# Mutations in a minibinder against Hcp

The target was the Hcp protein from Pectobacteriaceae.

Target sequence: MASLIYMSVTGSKQGLISSGCSTVASIGNKYQAAHEDEIFIYELTSHIMRAENVVFQPVEIRKPVDKATPLFAQALDDNEKLDCEFKFYRTAPTGNNELYFSLRLRNAIITDLRFFFPNSMTHNGMQPQESVSLKYATIEWEHVAARTSSCLFWQESSY

Starting binder sequence: DNPLYVRIRPGEGPLRRFRAWLVALMEQLERMIEAGIDREEARRQLAIFRSNYEALIARNPELAGLSN

Backbone model:
């Protein structure tokens, strides 16, 4: 069973952006009752590297088009600050899903949105999706089961 | 690899580009329904994108008067 990622998002201007995002009206047959006010995430990529200094890159996520999609477009236009929490679930040996990892971005902004709809006259290409680039002030990680955590602050270049 | 693709960035009419993408997508879904291609899923997706369009216009009424 694959891992599941859900995001909650609160905007400084719009409030709870992820409200109702995993309902039938928002994402159709991907609905899950336990996550109605969270955004389903297909992929999350984070890249932080050490050269001479730590080099940060925005977190990149891929998600279905849902109720939050126009609100993300608005947040990009307004340069709105976002608080994003990503919860990662895995299948326990008992067969139920358990929260095992979380990642939180504080005072994030959207720097890029990419929307695409695969153009196919066949069934296989009809899943519209979006990619969101989130530049953050703070990134926090927690492995819930292991009770380990860390926090880093985005650093721009220094003089 | 040429789906309907739009990149939205600050400063270059991001909401107008998003509106245009929604309209193009809804037209594509309507054509699929008329053609009988994956009709039930296309109708579900169309409802989602109509809701997205209505939300965009509600917050940005000036966009309602634009045409593609």
């Amino acid at each position: 069973m694959a891992s599941l990622i859900y995001m909650s998002v609160t905007g400084s201007k719009q409030g709870l952006i992820s409200s109702g995002c995993s309902t039938v009206a928002s994402i159709g047959n991907k609905y899950q009752a336990a996550h109605e006010d969270e955004i389903f995430i297909y992929e999350l990529t984070s890249h932080i590297m050490r050269a001479e200094n730590v080099v940060f890159q925005p977190v990149e996520i891929r998600k279905p088009v849902d109720k939050a999609t126009p609100l993300f477009a608005q947040a990009l236009d307004d340069n709105e600050k976002l608080d994003c929490e990503f919860k990662f679930y895995r299948t326990a040996p008992t067969g139920n899903n358990e929260l095992y990892f979380s990642l939180r971005l504080r005072n994030a902004i959207i720097t890029d949105l990419r929307f695409f709809f695969p153009n196919s006259m066949t069934h296989n290409g009809m899943q519209p999706q979006e990619s969101v680039s989130l530049k953050y002030a703070t990134i926090e990680w927690e492995h819930v089961a292991a009770r380990t955590s860390s926090c880093l602050f985005w650093q721009e270049s220094s003089y | 690899d040429n789906p309907l693709y739009v990149r939205i960035r600050p400063g270059e009419g991001p909401l107008r580009r998003f509106r245009a993408w929604l309209v193009a997508l809804m037209e594509q879904l309507e054509r699929m329904i008329e053609a009988g291609i994956d009709r039930e899923e296309a109708r579900r997706q169309l409802a989602i994108f109509r809701s997205n369009y209505e939300a965009l216009i509600a917050r940005n009424p000036e966009l309602a008067g634009l045409s593609n």

Nothing here was measured at the bench; all structures and effects on binding are computed predictions.

## Arg44→Glu

With Arg44→Glu, recognition of the target was predicted to continue essentially unaltered. Arg44, in the binder's second helix, only grazed target Asn29, and the glutamate lay against target Gly28 instead. Elsewhere, binder Gln28 lost its packing against target Phe117. Tolerance of a reversed charge suggested that little depended on this side chain, and the starting design remained the template.

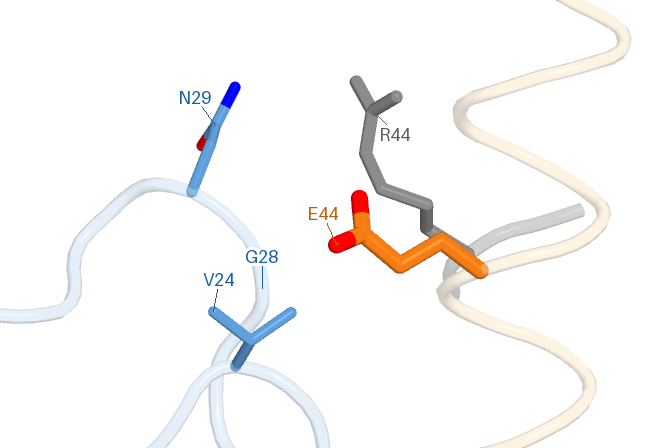
Arg44→Glu, with the old side chain in gray, the new one in orange, and target Val24, Gly28 and Asn29 in blue. Throughout, dashed lines are the polar contacts of just the one model drawn; the description keeps to bonds found in a majority of the models.

## Pro3→Phe + Leu15→Asn

Pro3→Phe + Leu15→Asn was evaluated for its effect on binding, and the computed call was strongly unfavorable. In the template, Pro3 in the binder's opening loop rested on target Pro118, while Leu15 in the first helix lay against Ala73, Gln74 and Asp77 of a target helix.

The variant could not be placed reliably on the target, leaving no new contacts to inspect. A short, polar asparagine would plausibly cover that helix less well than leucine, but either mutation could have been responsible. Neither was kept.

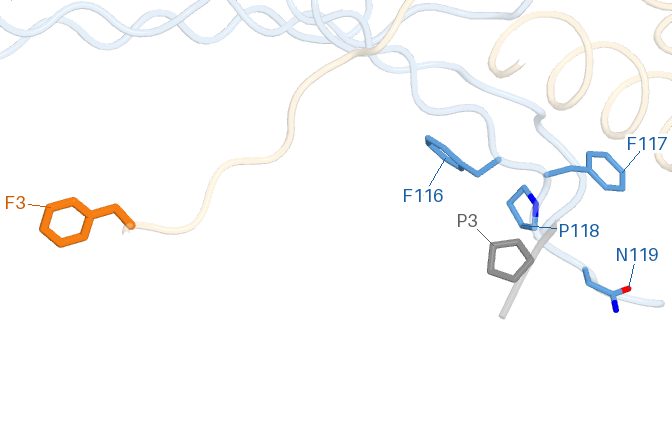
Pro3→Phe overlaid on the template's pose, with target Phe116, Phe117, Pro118 and Asn119.

## Ile48→Thr

According to the prediction, Ile48→Thr made the binder no better or worse at holding the target. The isoleucine, in the second helix, packed against target Ser26 and Ile27, whereas the smaller threonine just brushed target Ala25. That packing apparently contributed little, and the template stayed as it was.

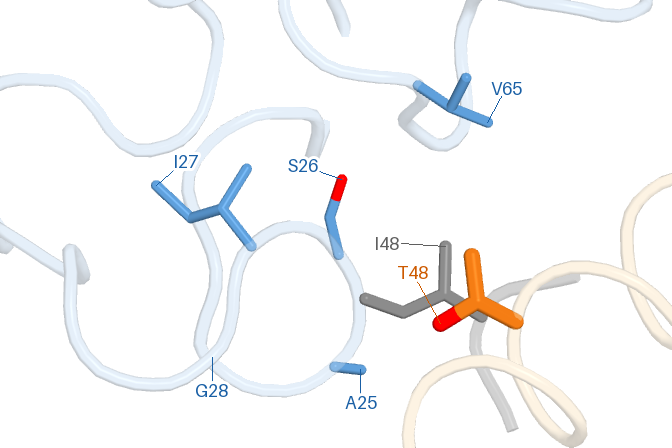
Ile48→Thr beside target Ala25, Ser26, Ile27, Gly28 and Val65.

## Ile8→Leu

Once Ile8→Leu was made, modelled recognition of the target improved. This residue sat in the binder's strand, and its backbone hydrogen-bonded to that of target Leu113 both before and after. The isoleucine side chain touched target Leu76 and Phe115; the leucine touched Leu113 and Phe115. Binder Val6 also gained packing against Phe115.

The two side chains are equal in size, but leucine branches one carbon farther from the backbone, which may have let it settle more snugly against the target strand. This variant became the template.

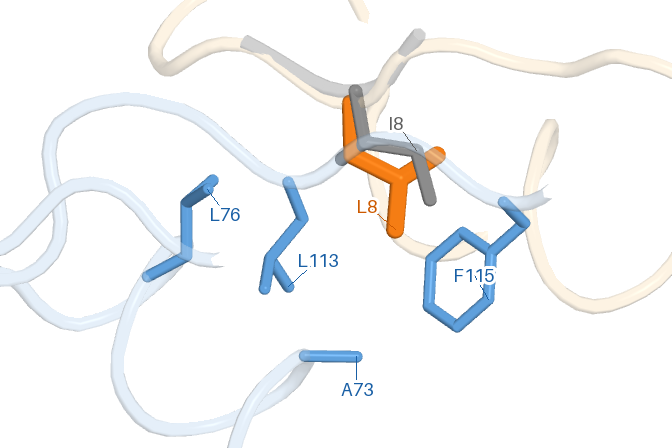
Ile8→Leu among target Ala73, Leu76, Leu113 and Phe115.

## Leu8→Tyr + Leu15→Asn

For Leu8→Tyr + Leu15→Asn, the predicted effect on binding was highly unfavorable. The pair replaced both the leucine facing target Leu113 and Phe115 and the one facing target Ala73, Gln74 and Asp77, and no trustworthy complex emerged. Leu15→Asn had now appeared in two poor variants, which made it a suspect, although a bulky tyrosine could have been disruptive by itself. The template kept both leucines.

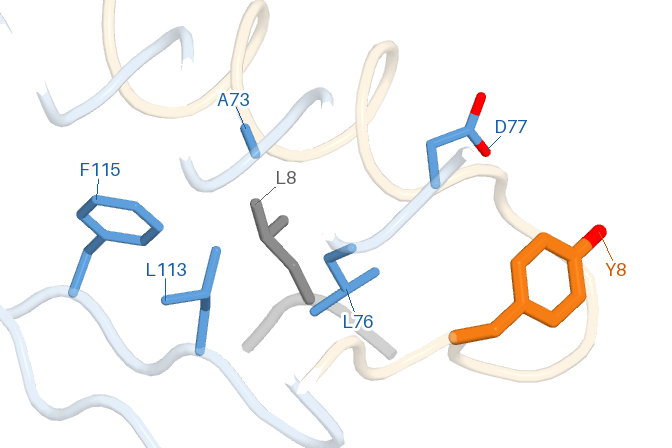
Leu8→Tyr overlaid on the template's pose, with target Ala73, Leu76, Asp77, Leu113 and Phe115.

## Val6→Ala

The prediction had the binder holding the target about equally well after Val6→Ala. Like valine, alanine at this strand position made a backbone hydrogen bond to target Phe115 and packed against it, although binder Arg59 lost its contact with target Leu71. Strand pairing runs through the main chain, which probably explains why a smaller side chain sufficed. The mutation was not carried forward.

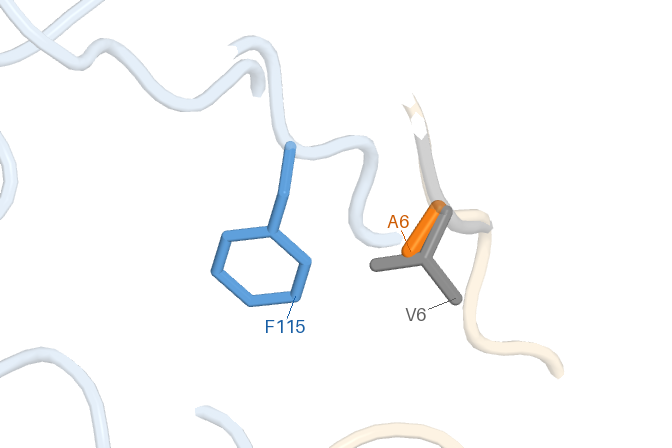
Val6→Ala next to target Phe115.

## Gln28→Trp

With Gln28→Trp in the binder's first helix, recognition was expected to stay much the same. Both side chains leaned on target Phe117, and binder Met32 lost its packing against target Met121 in the variant. The large indole ring seemed to offer no net advantage, so glutamine stayed.

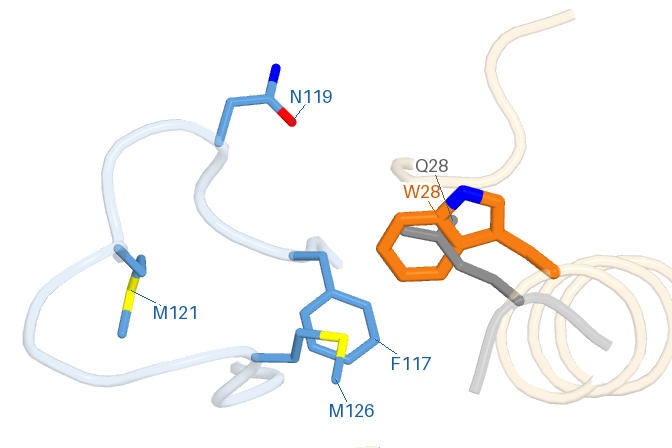
Gln28→Trp with target Phe117, Asn119, Met121 and Met126.

## Met32→Tyr

Met32→Tyr was assessed next, and the computed verdict on binding was neutral. Methionine at this first-helix position touched target Met121, while tyrosine reached Phe117 and Met126 as well. Binder Asp38 also picked up a contact with target His123. The contacts did not explain why this broader coverage brought no benefit, and the template was unchanged.

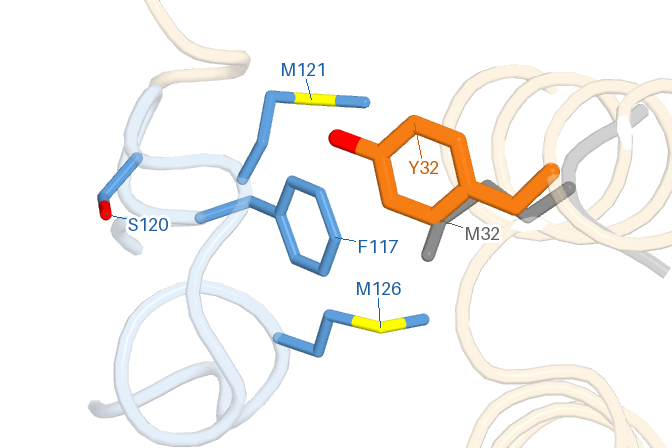
Met32→Tyr with target Phe117, Ser120, Met121 and Met126.

## Asp38→Val

As modelled, Asp38→Val left the binder's hold on the target about where it was. The aspartate, in the loop between the binder's helices, made only glancing contact with target Met121, and valine found no consistent partner. A hydrophobic side chain presumably had nothing to bury itself against here, and it was not adopted.

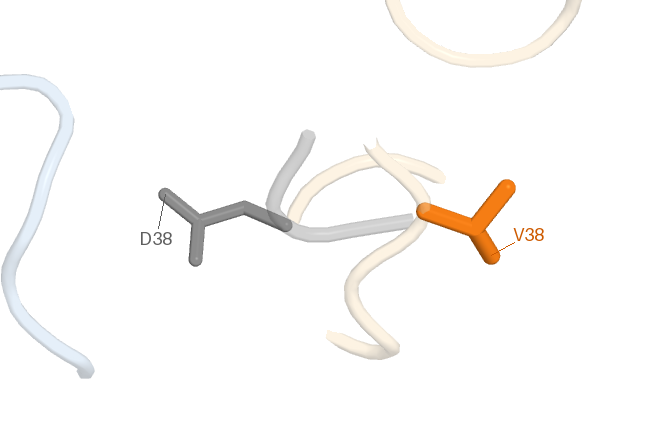
Asp38→Val, with the template overlaid on the variant's pose and no target residue near enough to draw.

## Asp1→Lys

After Asp1→Lys, predicted recognition carried on largely unchanged. The binder's first residue skimmed target Asn119 as an aspartate and had no lasting contact as a lysine. Its charge appeared to matter little, and Asp1 was retained.

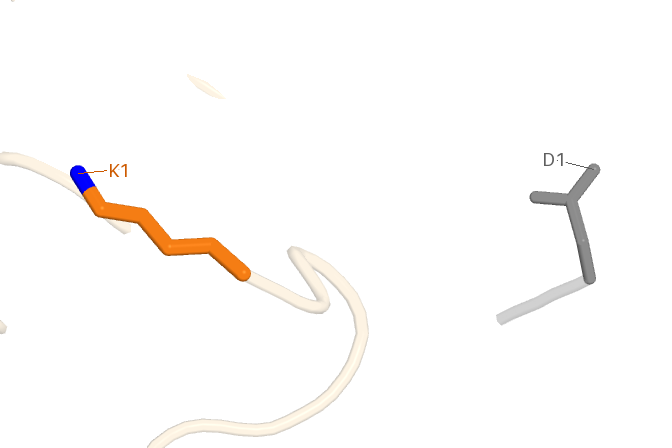
Asp1→Lys, with the template superimposed on the variant's pose and no target residue within drawing range.

## Leu8→Phe

Leu8→Phe was evaluated alone, and the call on predicted binding was strongly unfavorable. Leucine had combined a backbone hydrogen bond to target Leu113 with packing against Leu113 and Phe115; with phenylalanine, the binder had no dependable placement.

A change at position 8 was therefore enough to upset the modelled complex. Since isoleucine and leucine were both accommodated, the likely problem was a rigid aromatic ring too large for the space between the target's strand and helix. The same could have applied to the earlier tyrosine. Leu8 stayed.

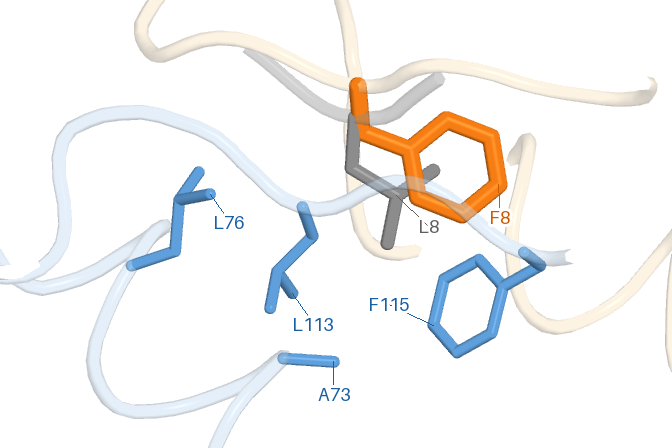
Leu8→Phe among target Ala73, Leu76, Leu113 and Phe115.

## Leu8→Asp + Asp38→Lys

According to the prediction, Leu8→Asp + Asp38→Lys made the binder far worse at holding the target. No convincing bound arrangement was found, and the pair was dropped. Aspartate at position 8 would put a charge against hydrophobic target Leu113 and Phe115, where shedding water is costly. That seemed the likelier cause, since position 38 hardly reached target Met121 and had tolerated valine, but the lysine was not tested separately.

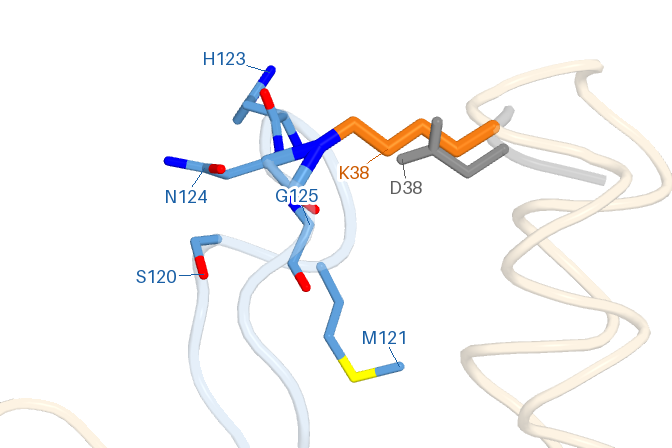
Asp38→Lys near target Ser120, Met121, His123, Asn124 and Gly125.

## Leu15→Arg + Ala55→Tyr

With Leu15→Arg + Ala55→Tyr, recognition was predicted to deteriorate sharply. Binder Leu15 had covered target Ala73, Gln74 and Asp77, and Ala55 in the second helix had sat against target Pro70. The variant's position on the target was too uncertain to read contacts from.

Arginine might in principle pair with Asp77, but both mutations added bulk against the same target helix, and either could have crowded it. Neither entered the template.

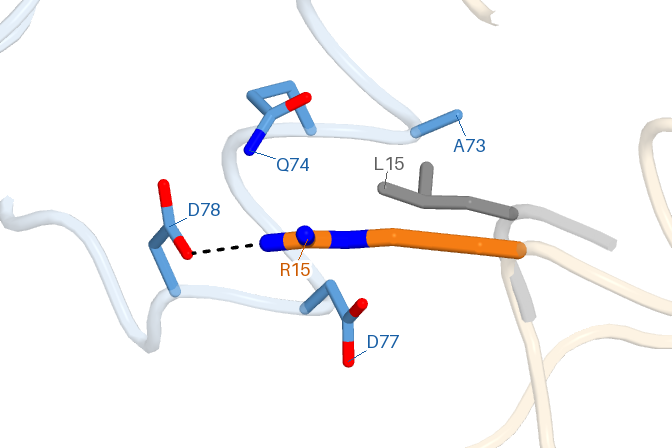
Leu15→Arg facing target Ala73, Gln74, Asp77 and Asp78.

## Pro14→Tyr + Phe18→Met

The computed effect of Pro14→Tyr + Phe18→Met on binding was very unfavorable. Both positions belonged to the binder's first helix, where Pro14 met target Leu76 and Asp77, and Phe18 spanned target Thr69, Pro70, Ala73 and Phe115.

The variant gave no reliable complex and was set aside. Flexible methionine may have failed to replace a ring that bridged the target's helix and strand, or tyrosine may not have fitted where the compact proline had been.

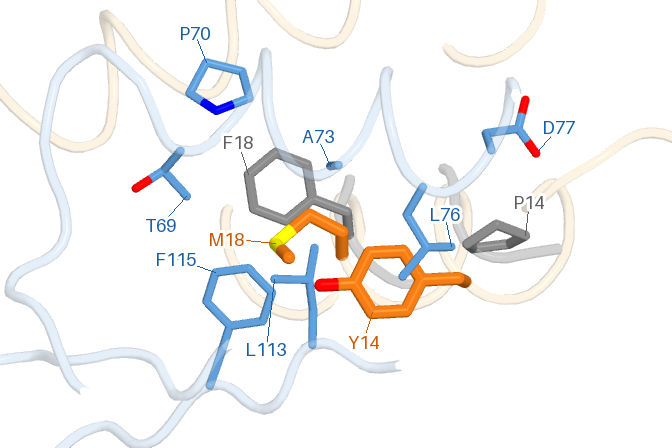
Pro14→Tyr + Phe18→Met overlaid on the template's pose, with target residues including Pro70, Ala73, Leu76, Asp77 and Phe115.

## Asp1→Glu + Asn2→Ser

In the prediction, Asp1→Glu + Asn2→Ser neither tightened nor loosened the binder's hold appreciably. Asp1 had only a marginal contact with target Asn119, and neither Asn2 nor the two replacements engaged the target consistently. This again suggested that the tip of the binder was dispensable for recognition, and the template was left alone.

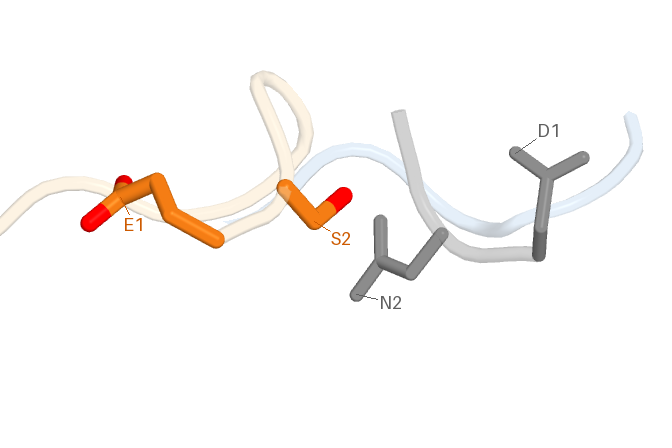
Asp1→Glu + Asn2→Ser, with the template overlaid on the variant's pose and no target residue close enough to show.

## Leu25→Val

When Leu25→Val was made, predicted recognition improved greatly. This first-helix residue packed against target Phe117 both before and after, so the contacts alone did not account for the gain. One possibility is that the shorter valine gave the target's ring more room while preserving a hydrophobic contact. This variant, which also carried Leu8, became the template.

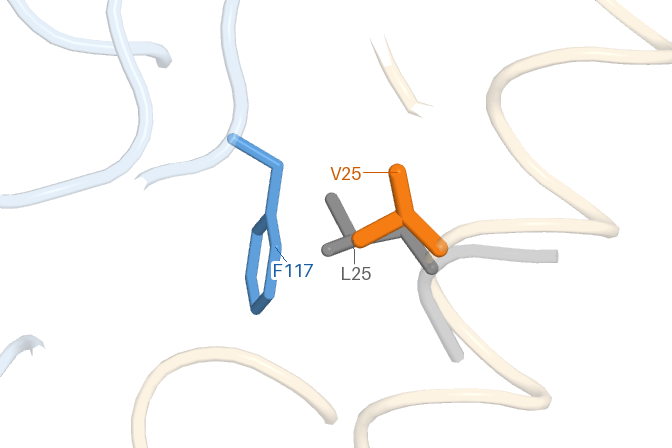
Leu25→Val next to target Phe117.

## Ser51→Asp + Ala55→Thr

Ser51→Asp + Ala55→Thr was evaluated against that template, and the predicted effect on binding was favorable. In the binder's second helix, Ser51 had lacked a steady partner, whereas aspartate formed a salt bridge with target Lys67. One turn along, threonine kept alanine's contact with target Pro70.

The new charge pair was an appealing explanation, but the two mutations arrived together and neither could be credited alone. Both were kept.

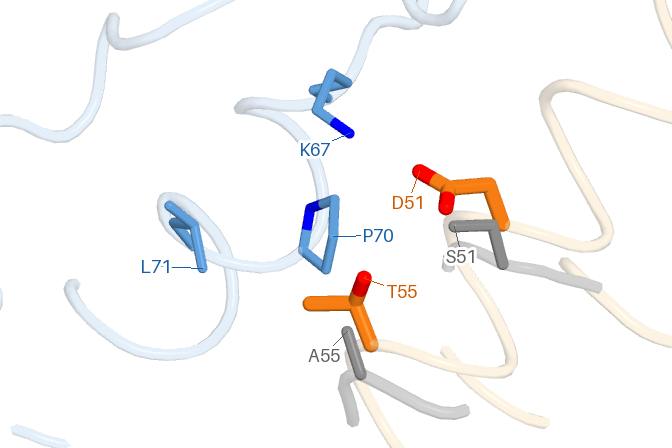
Ser51→Asp + Ala55→Thr with target Lys67, Pro70 and Leu71.

## Ile8→Leu + Leu25→Val + Ser51→Asp + Ala55→Thr

The best design overall combined these four mutations and was predicted to be a far better binder than the starting design, with a confidently modelled interface.

Final binder sequence: DNPLYVRLRPGEGPLRRFRAWLVAVMEQLERMIEAGIDREEARRQLAIFRDNYETLIARNPELAGLSN

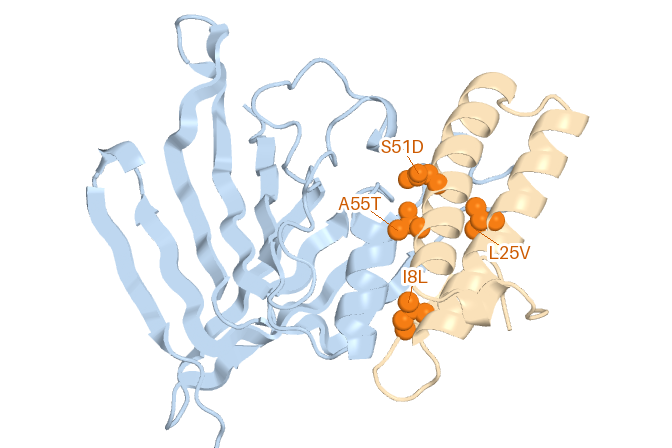
The whole final complex, with the target in pale blue, the binder in pale orange, and side chains that differ from the start as orange spheres.

## What the predictions favored against Hcp

The predictions favored a binder that paired with the target's strand, through backbone hydrogen bonds from binder Leu4, Val6 and Leu8 to target Phe117, Phe115 and Leu113, respectively. Position 6 accepted a smaller side chain, but position 8 called for a medium aliphatic one, with leucine ahead of isoleucine. Against target Phe117, compact valine at binder position 25 did much better than leucine, while aromatic rings at 28 or 32 added nothing evident.

Along the target helix, the favored designs kept the nonpolar binder residues Pro14, Leu15 and Phe18, with a small residue at 55 against target Pro70. The best also placed an aspartate at 51 opposite target Lys67. The evidence for all these positions came from paired mutations, so their individual roles remained inferences.

The clearest thing to avoid was an aromatic ring at binder position 8. Variants with a charge there, a polar or charged residue at 15, tyrosine at 14 or 55, or methionine at 18 also fared very poorly, though each carried a second mutation. The changes tried at binder positions 1, 2, 38, 44 and 48 made little difference to predicted binding.